Student: The site on this target, the tail terminator from Paraburkholderia, mixes oily side chains with polar and charged ones. How can a nanobody cover such a surface without leaving polar groups stripped of water and short of partners?

The target sequence is: MTTPFDDVLDAFEQAARSVPGFNGHAWVEREEKIDREEMPAALILPGEMVPVDLGGDTTAMNFIVKVLVFIGGERPSRRFYPLAADLHQELTWNVALQRLLAELPAPAMGEAEYDNHDGFTGIFQIRYALRLPVERSNISQPA

The starting nanobody is: DVQLVESGGGLVQPGGSLRLSCAASESDFSSYSWAWYRQGPGEQRELVAVILSYGSTNYADSVKGRFTISRDNAKNMVYLLMSNLRPEDTAVYYCNRGPRGPWGQGTQVTVSS

Predicted starting complex, target first:
């Protein structure tokens, strides 16, 4: 049995795996180090969940999803923005997310981090502040 | 409480153009993505075009190259410029910031010779 939050994370994973530039290298909460040969890669992490009372029969949850994009090699920032655009397109048109979310997903970019311990890697954060409707009453369908 | 008023629809011949407008009563309008949806007879409502808060746009494959979404944050307005219209574009068009409502009345677009 999965929660709506698990379903959101799974839909993000599916959307990221549909971005050709990731070549299927996208995971929810992967613990193992991402290898150079798996880059560009996306790591999908849950963030804060906060209930929001909208009044009436409808309530919502604010749910933060973070996507970390790992890009090895030269000029990772140059290669990031096309990947981010492709990811956002996949998320926007994802059927599961359209059923789950109250609002269209909107990214906010975080700071980029760079690591050159095992070769040059850029790590780029995209934050999605999502709103999931939940029905407070069991009498009617969500609006 | 969001109120949405769509306008600009009408009857047009194939190949014609229309410009739809959406007035949104949303105090935080500029922080949201906005979209146009459409619903043809007996069909489910489908997403047509999206414009992000910072201006990037995405389109359904069926309208790409023919439709242009835009926004005016100062007026709380969303627009859809439709060009080279086809009979398949006949639908009630709705604006919204998400797929689940609330919905306005919509504006009917009919493309017929």
């Amino acid at each position: 049995m999965t929660t709506p939050f698990d379903d959101v994370l799974d839909a993000f994973e599916q959307a990221a795996r549909s971005v050709p530039g990731f070549n299927g290298h996208a995971w929810v909460e992967r613990e193992e180090k991402i290898d150079r040969e798996e880059m560009p890669a996306a790591l999908i992490l849950p963030g804060e969940m906060v209930p929001v009372d909208l009044g009436g029969d409808t309530t919502a949850m604010n749910f933060i999803v973070k996507v970390l994009v790992f890009i090895g090699g030269e000029r990772p920032s140059r290669r990031f923005y096309p990947l981010a655009a492709d990811l956002h397109q996949e998320l926007t048109w994802n059927v599961a997310l359209q059923r789950l979310l109250a609002e269209l997903p909107a990214p906010a970019m975080g700071e980029a981090e760079y690591d050159n311990h095992d070769g040059f890697t850029g790590i780029f954060q995209i934050r999605y502040a999502l709103r999931l409707p939940v029905e407070r009453s069991n009498i009617s369908q969500p609006a | 409480d969001v109120q949405l008023v769509e306008s600009g629809g009408g009857l047009v011949q194939p190949g014609g153009s229309l410009r739809l407008s959406c007035a949104a009563s949303e105090s935080d309008f500029s922080s949201y993505s906005w979209a146009w949806y459409r619903q043809g007879p007996g069909e489910q409502r489908e997403l047509v075009a999206v414009i992000l808060s910072y201006g990037s746009t995405n389109y359904a494959d069926s309208v790409k190259g023919r439709f242009t979404i835009s926004r005016d944050n100062a007026k709380n307005m969303v627009y859809l410029l439709m060009s080279n219209l086809r009979p398949e574009d006949t639908a009630v068009y709705y604006c919204n910031r998400g797929p689940r409502g609330p919905w306005g009345q919509g504006t009917q677009v009919t493309v017929s010779s």

Tutor: We can follow that question step by step, comparing each variant with the working design, the best one so far. Every structure and binding outcome here comes from computation, not measurement. Numbering runs sequentially along each chain and follows no antibody scheme. The starting nanobody has no reliably predicted position on the target.

Student: If Y54M and P99K go in together, what happens to binding?

Tutor: Predicted binding decreases. The binder's CDR2 trades an aromatic ring for a flexible methionine, and its CDR3 trades a rigid proline for a positive charge. Neither version docks convincingly, so contacts cannot explain the drop, and neither mutation can be blamed alone.

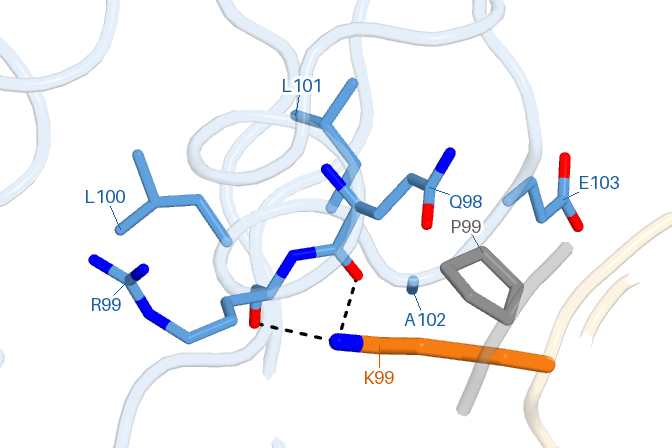
P99K beside target residues Gln98 to Glu103, with the old side chain gray, the new one orange and the target's residues blue. The close-ups each come from a single predicted structure, whose polar contacts are dashed; only those that persist from model to model count as bonds in the text.

Student: Is G101D favourable or unfavourable for binding?

Tutor: Unfavourable, by prediction. Aspartate adds a negative charge to CDR3 and restricts a backbone that glycine leaves free. Either might matter, but there is no dependable pose to tell us.

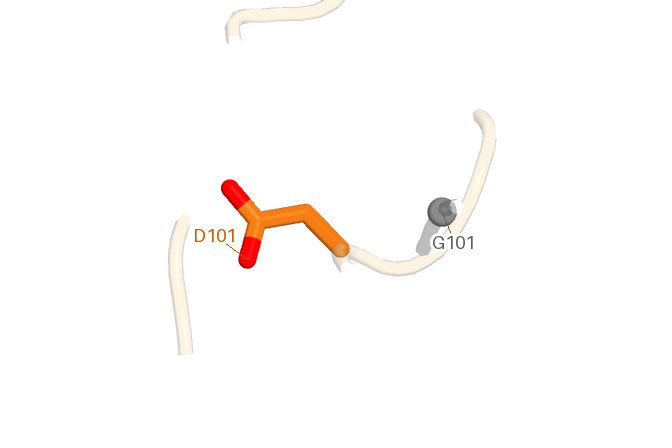
G101D, with the old binder laid onto the new pose and no target residue near enough to draw.

Student: Would Y59F with R100P compromise the binder's hold on the target?

Tutor: Yes, the predicted hold weakens. CDR2 loses a hydroxyl, while CDR3 loses a charge and gains a backbone constraint. The placement stays uncertain, and the two effects cannot be separated.

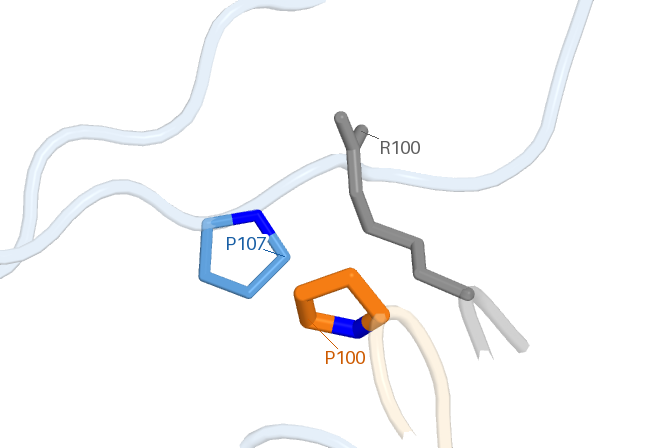
R100P near the target's Pro107, with the old binder laid onto the new pose.

Student: Suppose R100I were introduced. What would happen?

Tutor: Probably little change in predicted binding. A branched hydrocarbon in place of the binder's arginine is a big chemical difference, yet the complex is poorly defined with either. The starting sequence remains the working design.

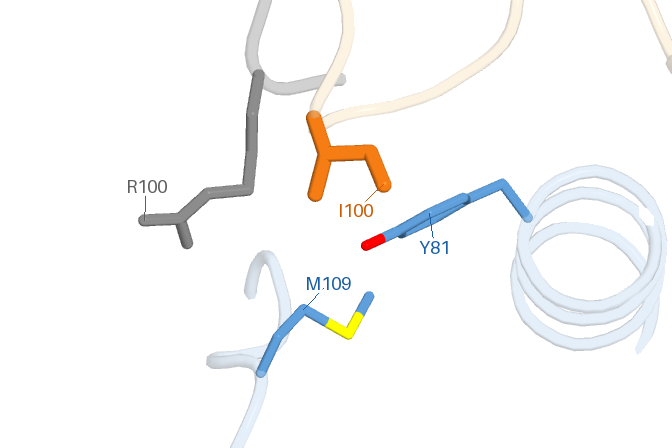
R100I near the target's Tyr81 and Met109, with the old binder laid onto the new pose.

Student: Is the variant with S33W and P99Y better, worse or the same?

Tutor: Worse, as modelled. CDR1 and CDR3 each gain an aromatic ring. Rings can bury a lot of surface when they find a matching spot, but no credible binding arrangement emerges here.

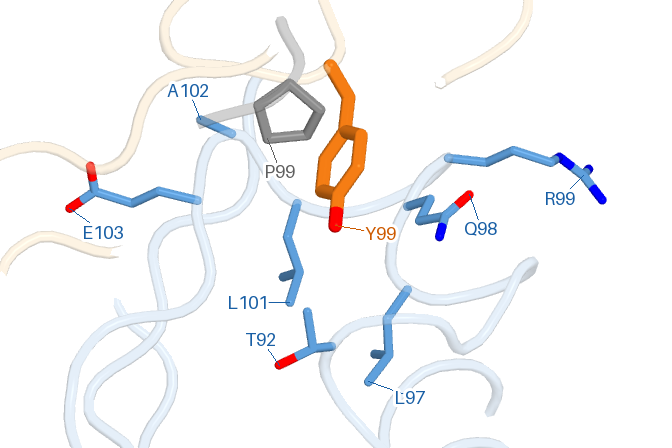
P99Y among target residues including Thr92, Gln98, Leu101 and Glu103.

Student: What happens to binding with Y59R and P99R?

Tutor: It is predicted to decrease. Extra positive charge in CDR2 and CDR3 leaves the docking unresolved. Lysine, tyrosine and arginine at binder position 99 have each appeared in a poorer variant, but always with a second mutation, so that position may not be the cause.

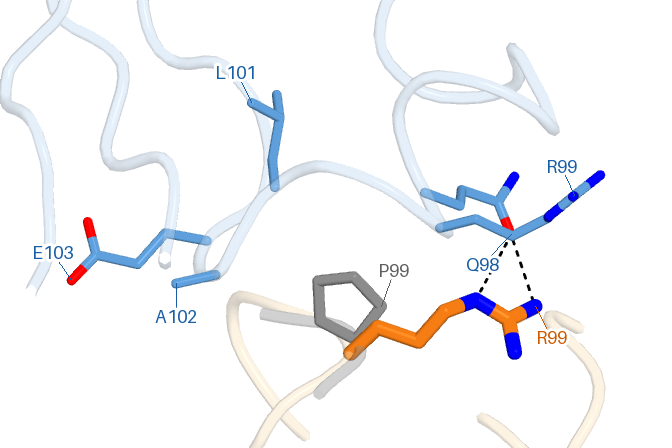
P99R beside the target's Gln98, Arg99, Leu101, Ala102 and Glu103.

Student: Would you call R100N favourable or unfavourable?

Tutor: Neither; it looks neutral in the predictions. Small, polar asparagine does about as well in this CDR3 position as arginine or isoleucine. Without a settled interface, that says little about which chemistry belongs there.

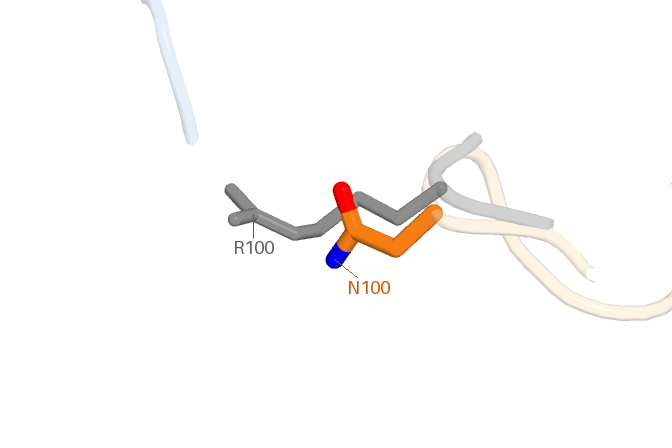
R100N, with the old binder laid onto the new pose and no target residue within drawing range.

Student: Is V50L likely to compromise the hold?

Tutor: Yes, it is expected to. Leucine keeps this CDR2 residue oily but lengthens it and moves its branch point. Shape may matter, though no trustworthy contacts support that guess. We still have the starting sequence.

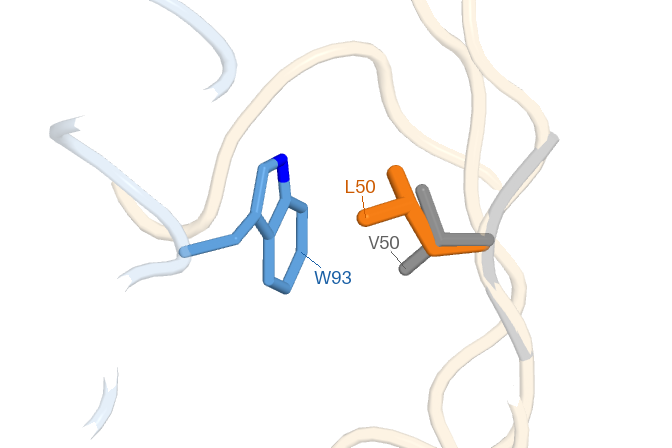
V50L near the target's Trp93, with the old binder laid onto the new pose.

Student: Suppose the binder takes Y32K. What then?

Tutor: Predicted binding improves, and a well-defined pose appears. The new Lys32 in CDR1 lies against the target's Glu103 and forms a salt bridge with it. It also sits near the target's Arg131, a like charge. A reasonable inference is that attraction to the glutamate outweighs that repulsion and helps locate the binder. Y32K enters the working design.

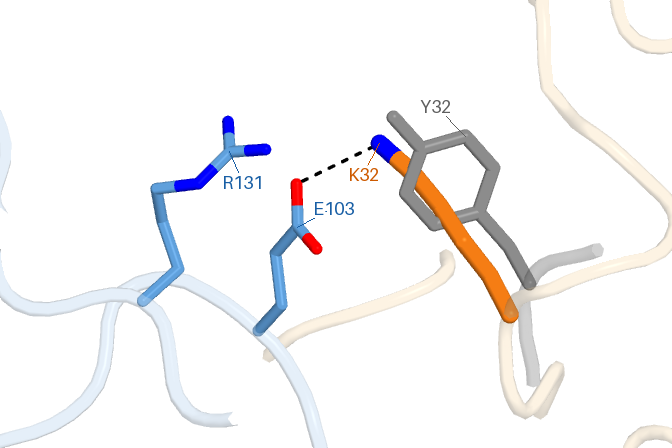
Y32K with the target's Glu103 and Arg131.

Student: Is N58L better, worse or the same as that working design?

Tutor: Far better, by prediction. The binder's Asn58 in CDR2 rests against Gln89 and Trp93 on a target helix. Leucine keeps those neighbours and also reaches His88 and Thr92. Elsewhere, the backbone of the binder's Leu47 gains a hydrogen bond to Trp93, and that of its Tyr59 gains one to Gln89.

Burying an amide costs favourable interactions with water, whereas leucine suits the flat rings and carbon surfaces here. It probably lets this face of the nanobody seat more closely, bringing the backbone into bonding range. N58L is carried forward.

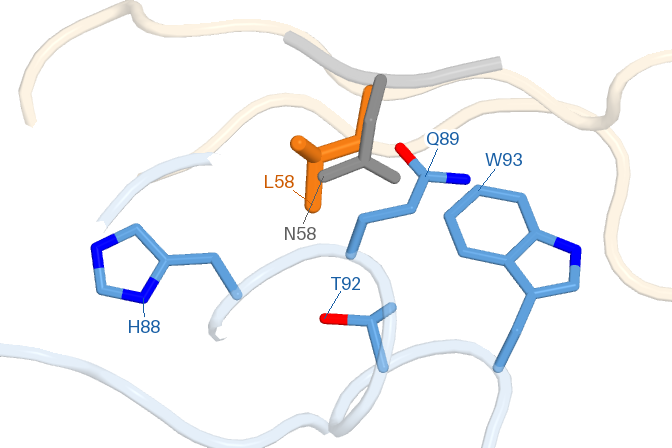
N58L with the target's His88, Gln89, Thr92 and Trp93.

Student: If W34Y is introduced, what happens to binding?

Tutor: The computed binding decreases. Tryptophan and tyrosine at this CDR1 position both just graze the target's Leu104, so the contacts do not explain it. The larger ring may support the nanobody's own fold. Trp34 stays.

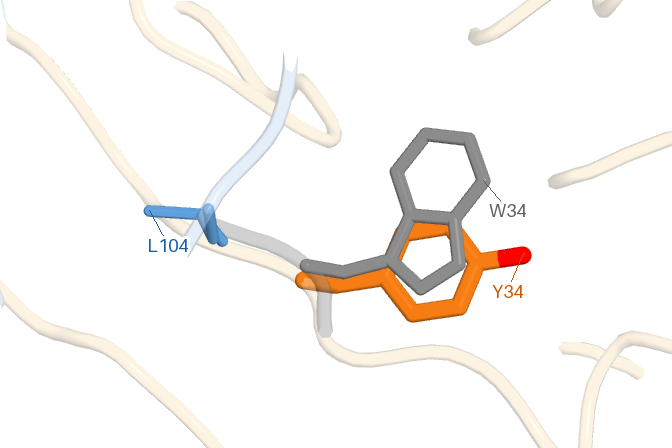
W34Y near the target's Leu104.

Student: Are R97K and P99S together favourable or unfavourable?

Tutor: Favourable in the model. Both lie in CDR3. The binder's Arg97 packs against the target's Glu103 and makes a backbone-to-backbone hydrogen bond with Leu104. Lysine preserves these and adds a salt bridge to Glu103. The binder's Pro99 touches the target's Gln98, Leu101 and Glu103, while serine touches only Gln98 but hydrogen-bonds to it. Meanwhile, the binder's Leu58 loses contact with Gln89.

The new polar pairings seem to repay the lost packing, though neither mutation can be credited alone. Both join the working design.

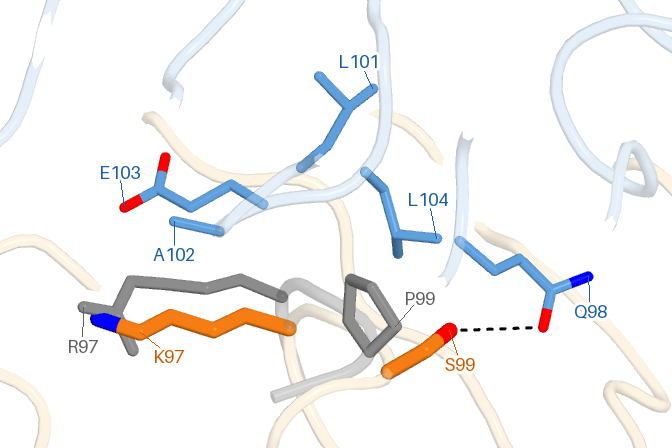
R97K and P99S beside the target's Gln98 and Leu101 to Leu104.

Student: Would going back with K32Y compromise the hold?

Tutor: Unlikely; the predicted hold stays about the same. Tyrosine still lies against the target's Glu103, giving up the salt bridge but also removing the like charge near Arg131. The earlier advantage of lysine thus depends on context. Perhaps, with Leu58 in place and Lys97 pairing with Glu103, the binder no longer needs it. The working design keeps Lys32.

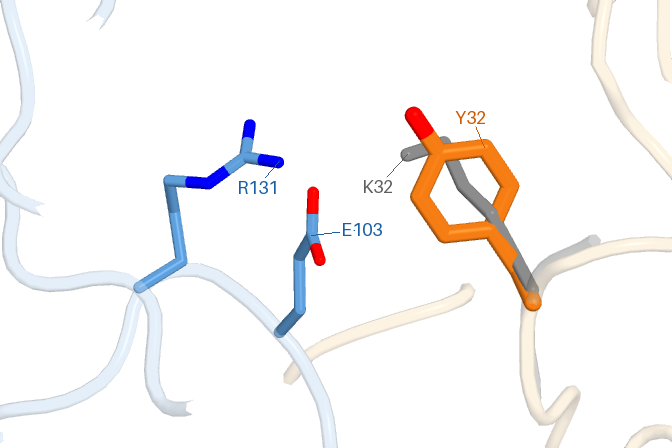
K32Y with the target's Glu103 and Arg131.

Student: Suppose K32R and R100D were introduced together?

Tutor: Binding would probably weaken, the predictions say. The binder's Arg32 retains the salt bridge to Glu103 and the closeness to Arg131, but loses lysine's packing against the glutamate. In CDR3, Arg100 hydrogen-bonds to the backbone of the target's Arg99 and Ala143 and lies against Leu101 and Pro133. Aspartate gives up all of that and touches only Ala102.

It is short and cannot donate hydrogen bonds to backbone carbonyls, so it is a plausible culprit, although it is not tested alone. The neutral isoleucine and asparagine results at this position come from a binder with no defined pose. Neither mutation is kept.

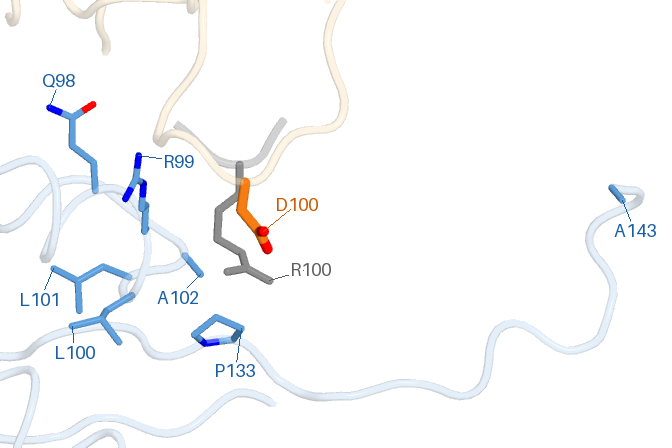
R100D among target residues including Arg99, Leu101, Ala102, Pro133 and Ala143.

Student: Does G98V come out better, worse or the same?

Tutor: Far worse in predicted binding. The binder's Gly98 in CDR3 only brushes the target's Ala102, Glu103 and Leu104, yet with valine there is no longer a dependable pose. There may be no room for a branched side chain, or the loop may need a bend that glycine allows. Either could displace the binder's neighbouring Lys97, Ser99 and Arg100. Gly98 stays.

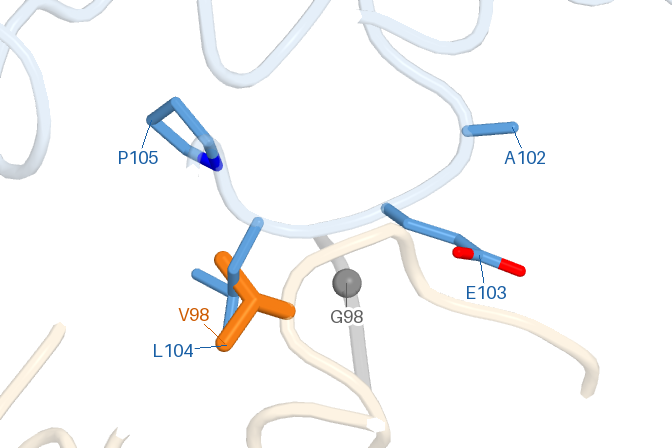
G98V beside target residues Ala102 to Pro105, with the variant laid onto the earlier design's pose.

Student: What happens to binding with S33A?

Tutor: It stays put, as far as the model can tell. Serine and alanine in this CDR1 position both pack against the target's Leu104, suggesting that the hydroxyl contributes little. The binder's Leu52 slips out of contact with the target's His88 at no evident cost. The working design retains Ser33.

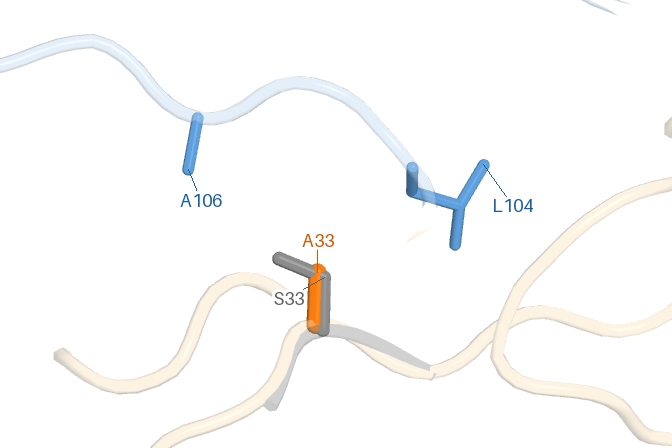
S33A with the target's Leu104 and Ala106.

Student: Is N96S favourable or unfavourable?

Tutor: It is predicted to be unfavourable. Either residue at this CDR3 position makes only glancing contact with the target's Leu104, and the changes occur elsewhere. The binder's Ser33 gains a hydrogen bond to the backbone of the target's Pro105, and its Tyr54 gains one to His88 and packs against Pro107. However, the binder's Ser99 loses its hydrogen bond to the target's Gln98. Asn96 may help shape CDR3, but the contacts do not settle why the gains fall short. The mutation is dropped.

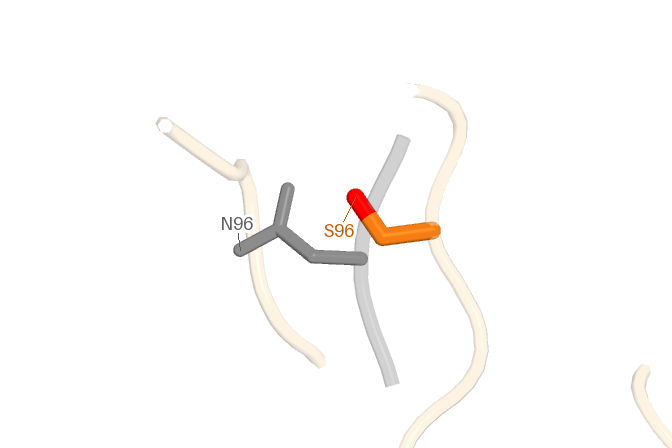
N96S, with no target residue close enough to be drawn.

Student: Which design is best overall?

Tutor: The one carrying Y32K, N58L, R97K and P99S. It is predicted to bind far better than the start, with a confidently modelled interface.

Its sequence is: DVQLVESGGGLVQPGGSLRLSCAASESDFSSKSWAWYRQGPGEQRELVAVILSYGSTLYADSVKGRFTISRDNAKNMVYLLMSNLRPEDTAVYYCNKGSRGPWGQGTQVTVSS

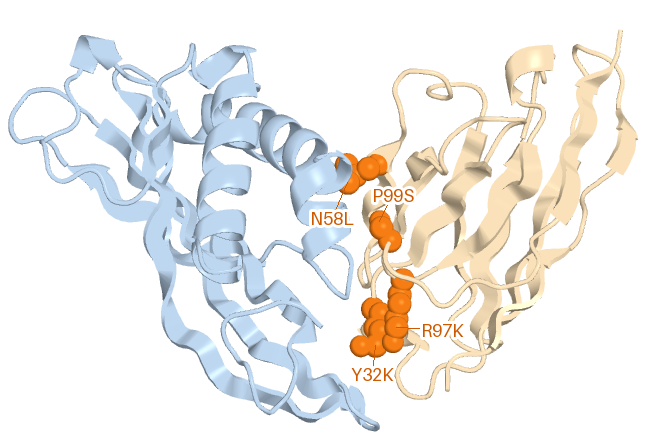
The whole final complex, with the target pale blue, the binder pale orange and the side chains that differ from the start as orange spheres.

Student: So what does this target want from a binder?

Tutor: The predictions favour nonpolar cover for the target helix bearing His88, Thr92 and Trp93. Leucine at binder position 58 is the clearest gain there. Around it, the binder's Leu47, Val50 and Ala60 meet Trp93, and Leu52 meets His88. The backbones of Leu47 and Tyr59 supply polar partners for Trp93 and Gln89.

Around the target's Glu103, they favour a positive partner, supplied by the binder's Lys97 and Lys32, though tyrosine serves about as well at 32 in the finished interface. CDR3 also needs to present its hydrogen-bonding groups: the backbone of Lys97 to the target's Leu104, the small, polar Ser99 to Gln98, and the long Arg100 to the backbone of Arg99 and Ala143. At binder position 33, either serine or alanine suits the target's Leu104.

Above all, the predictions argue for keeping the binder's Gly98 and avoiding valine there. They also disfavour shrinking Trp34 to tyrosine or Asn96 to serine, and combining Arg32 with Asp100. Binder residues that scarcely touch this target can still matter greatly to the predicted fit.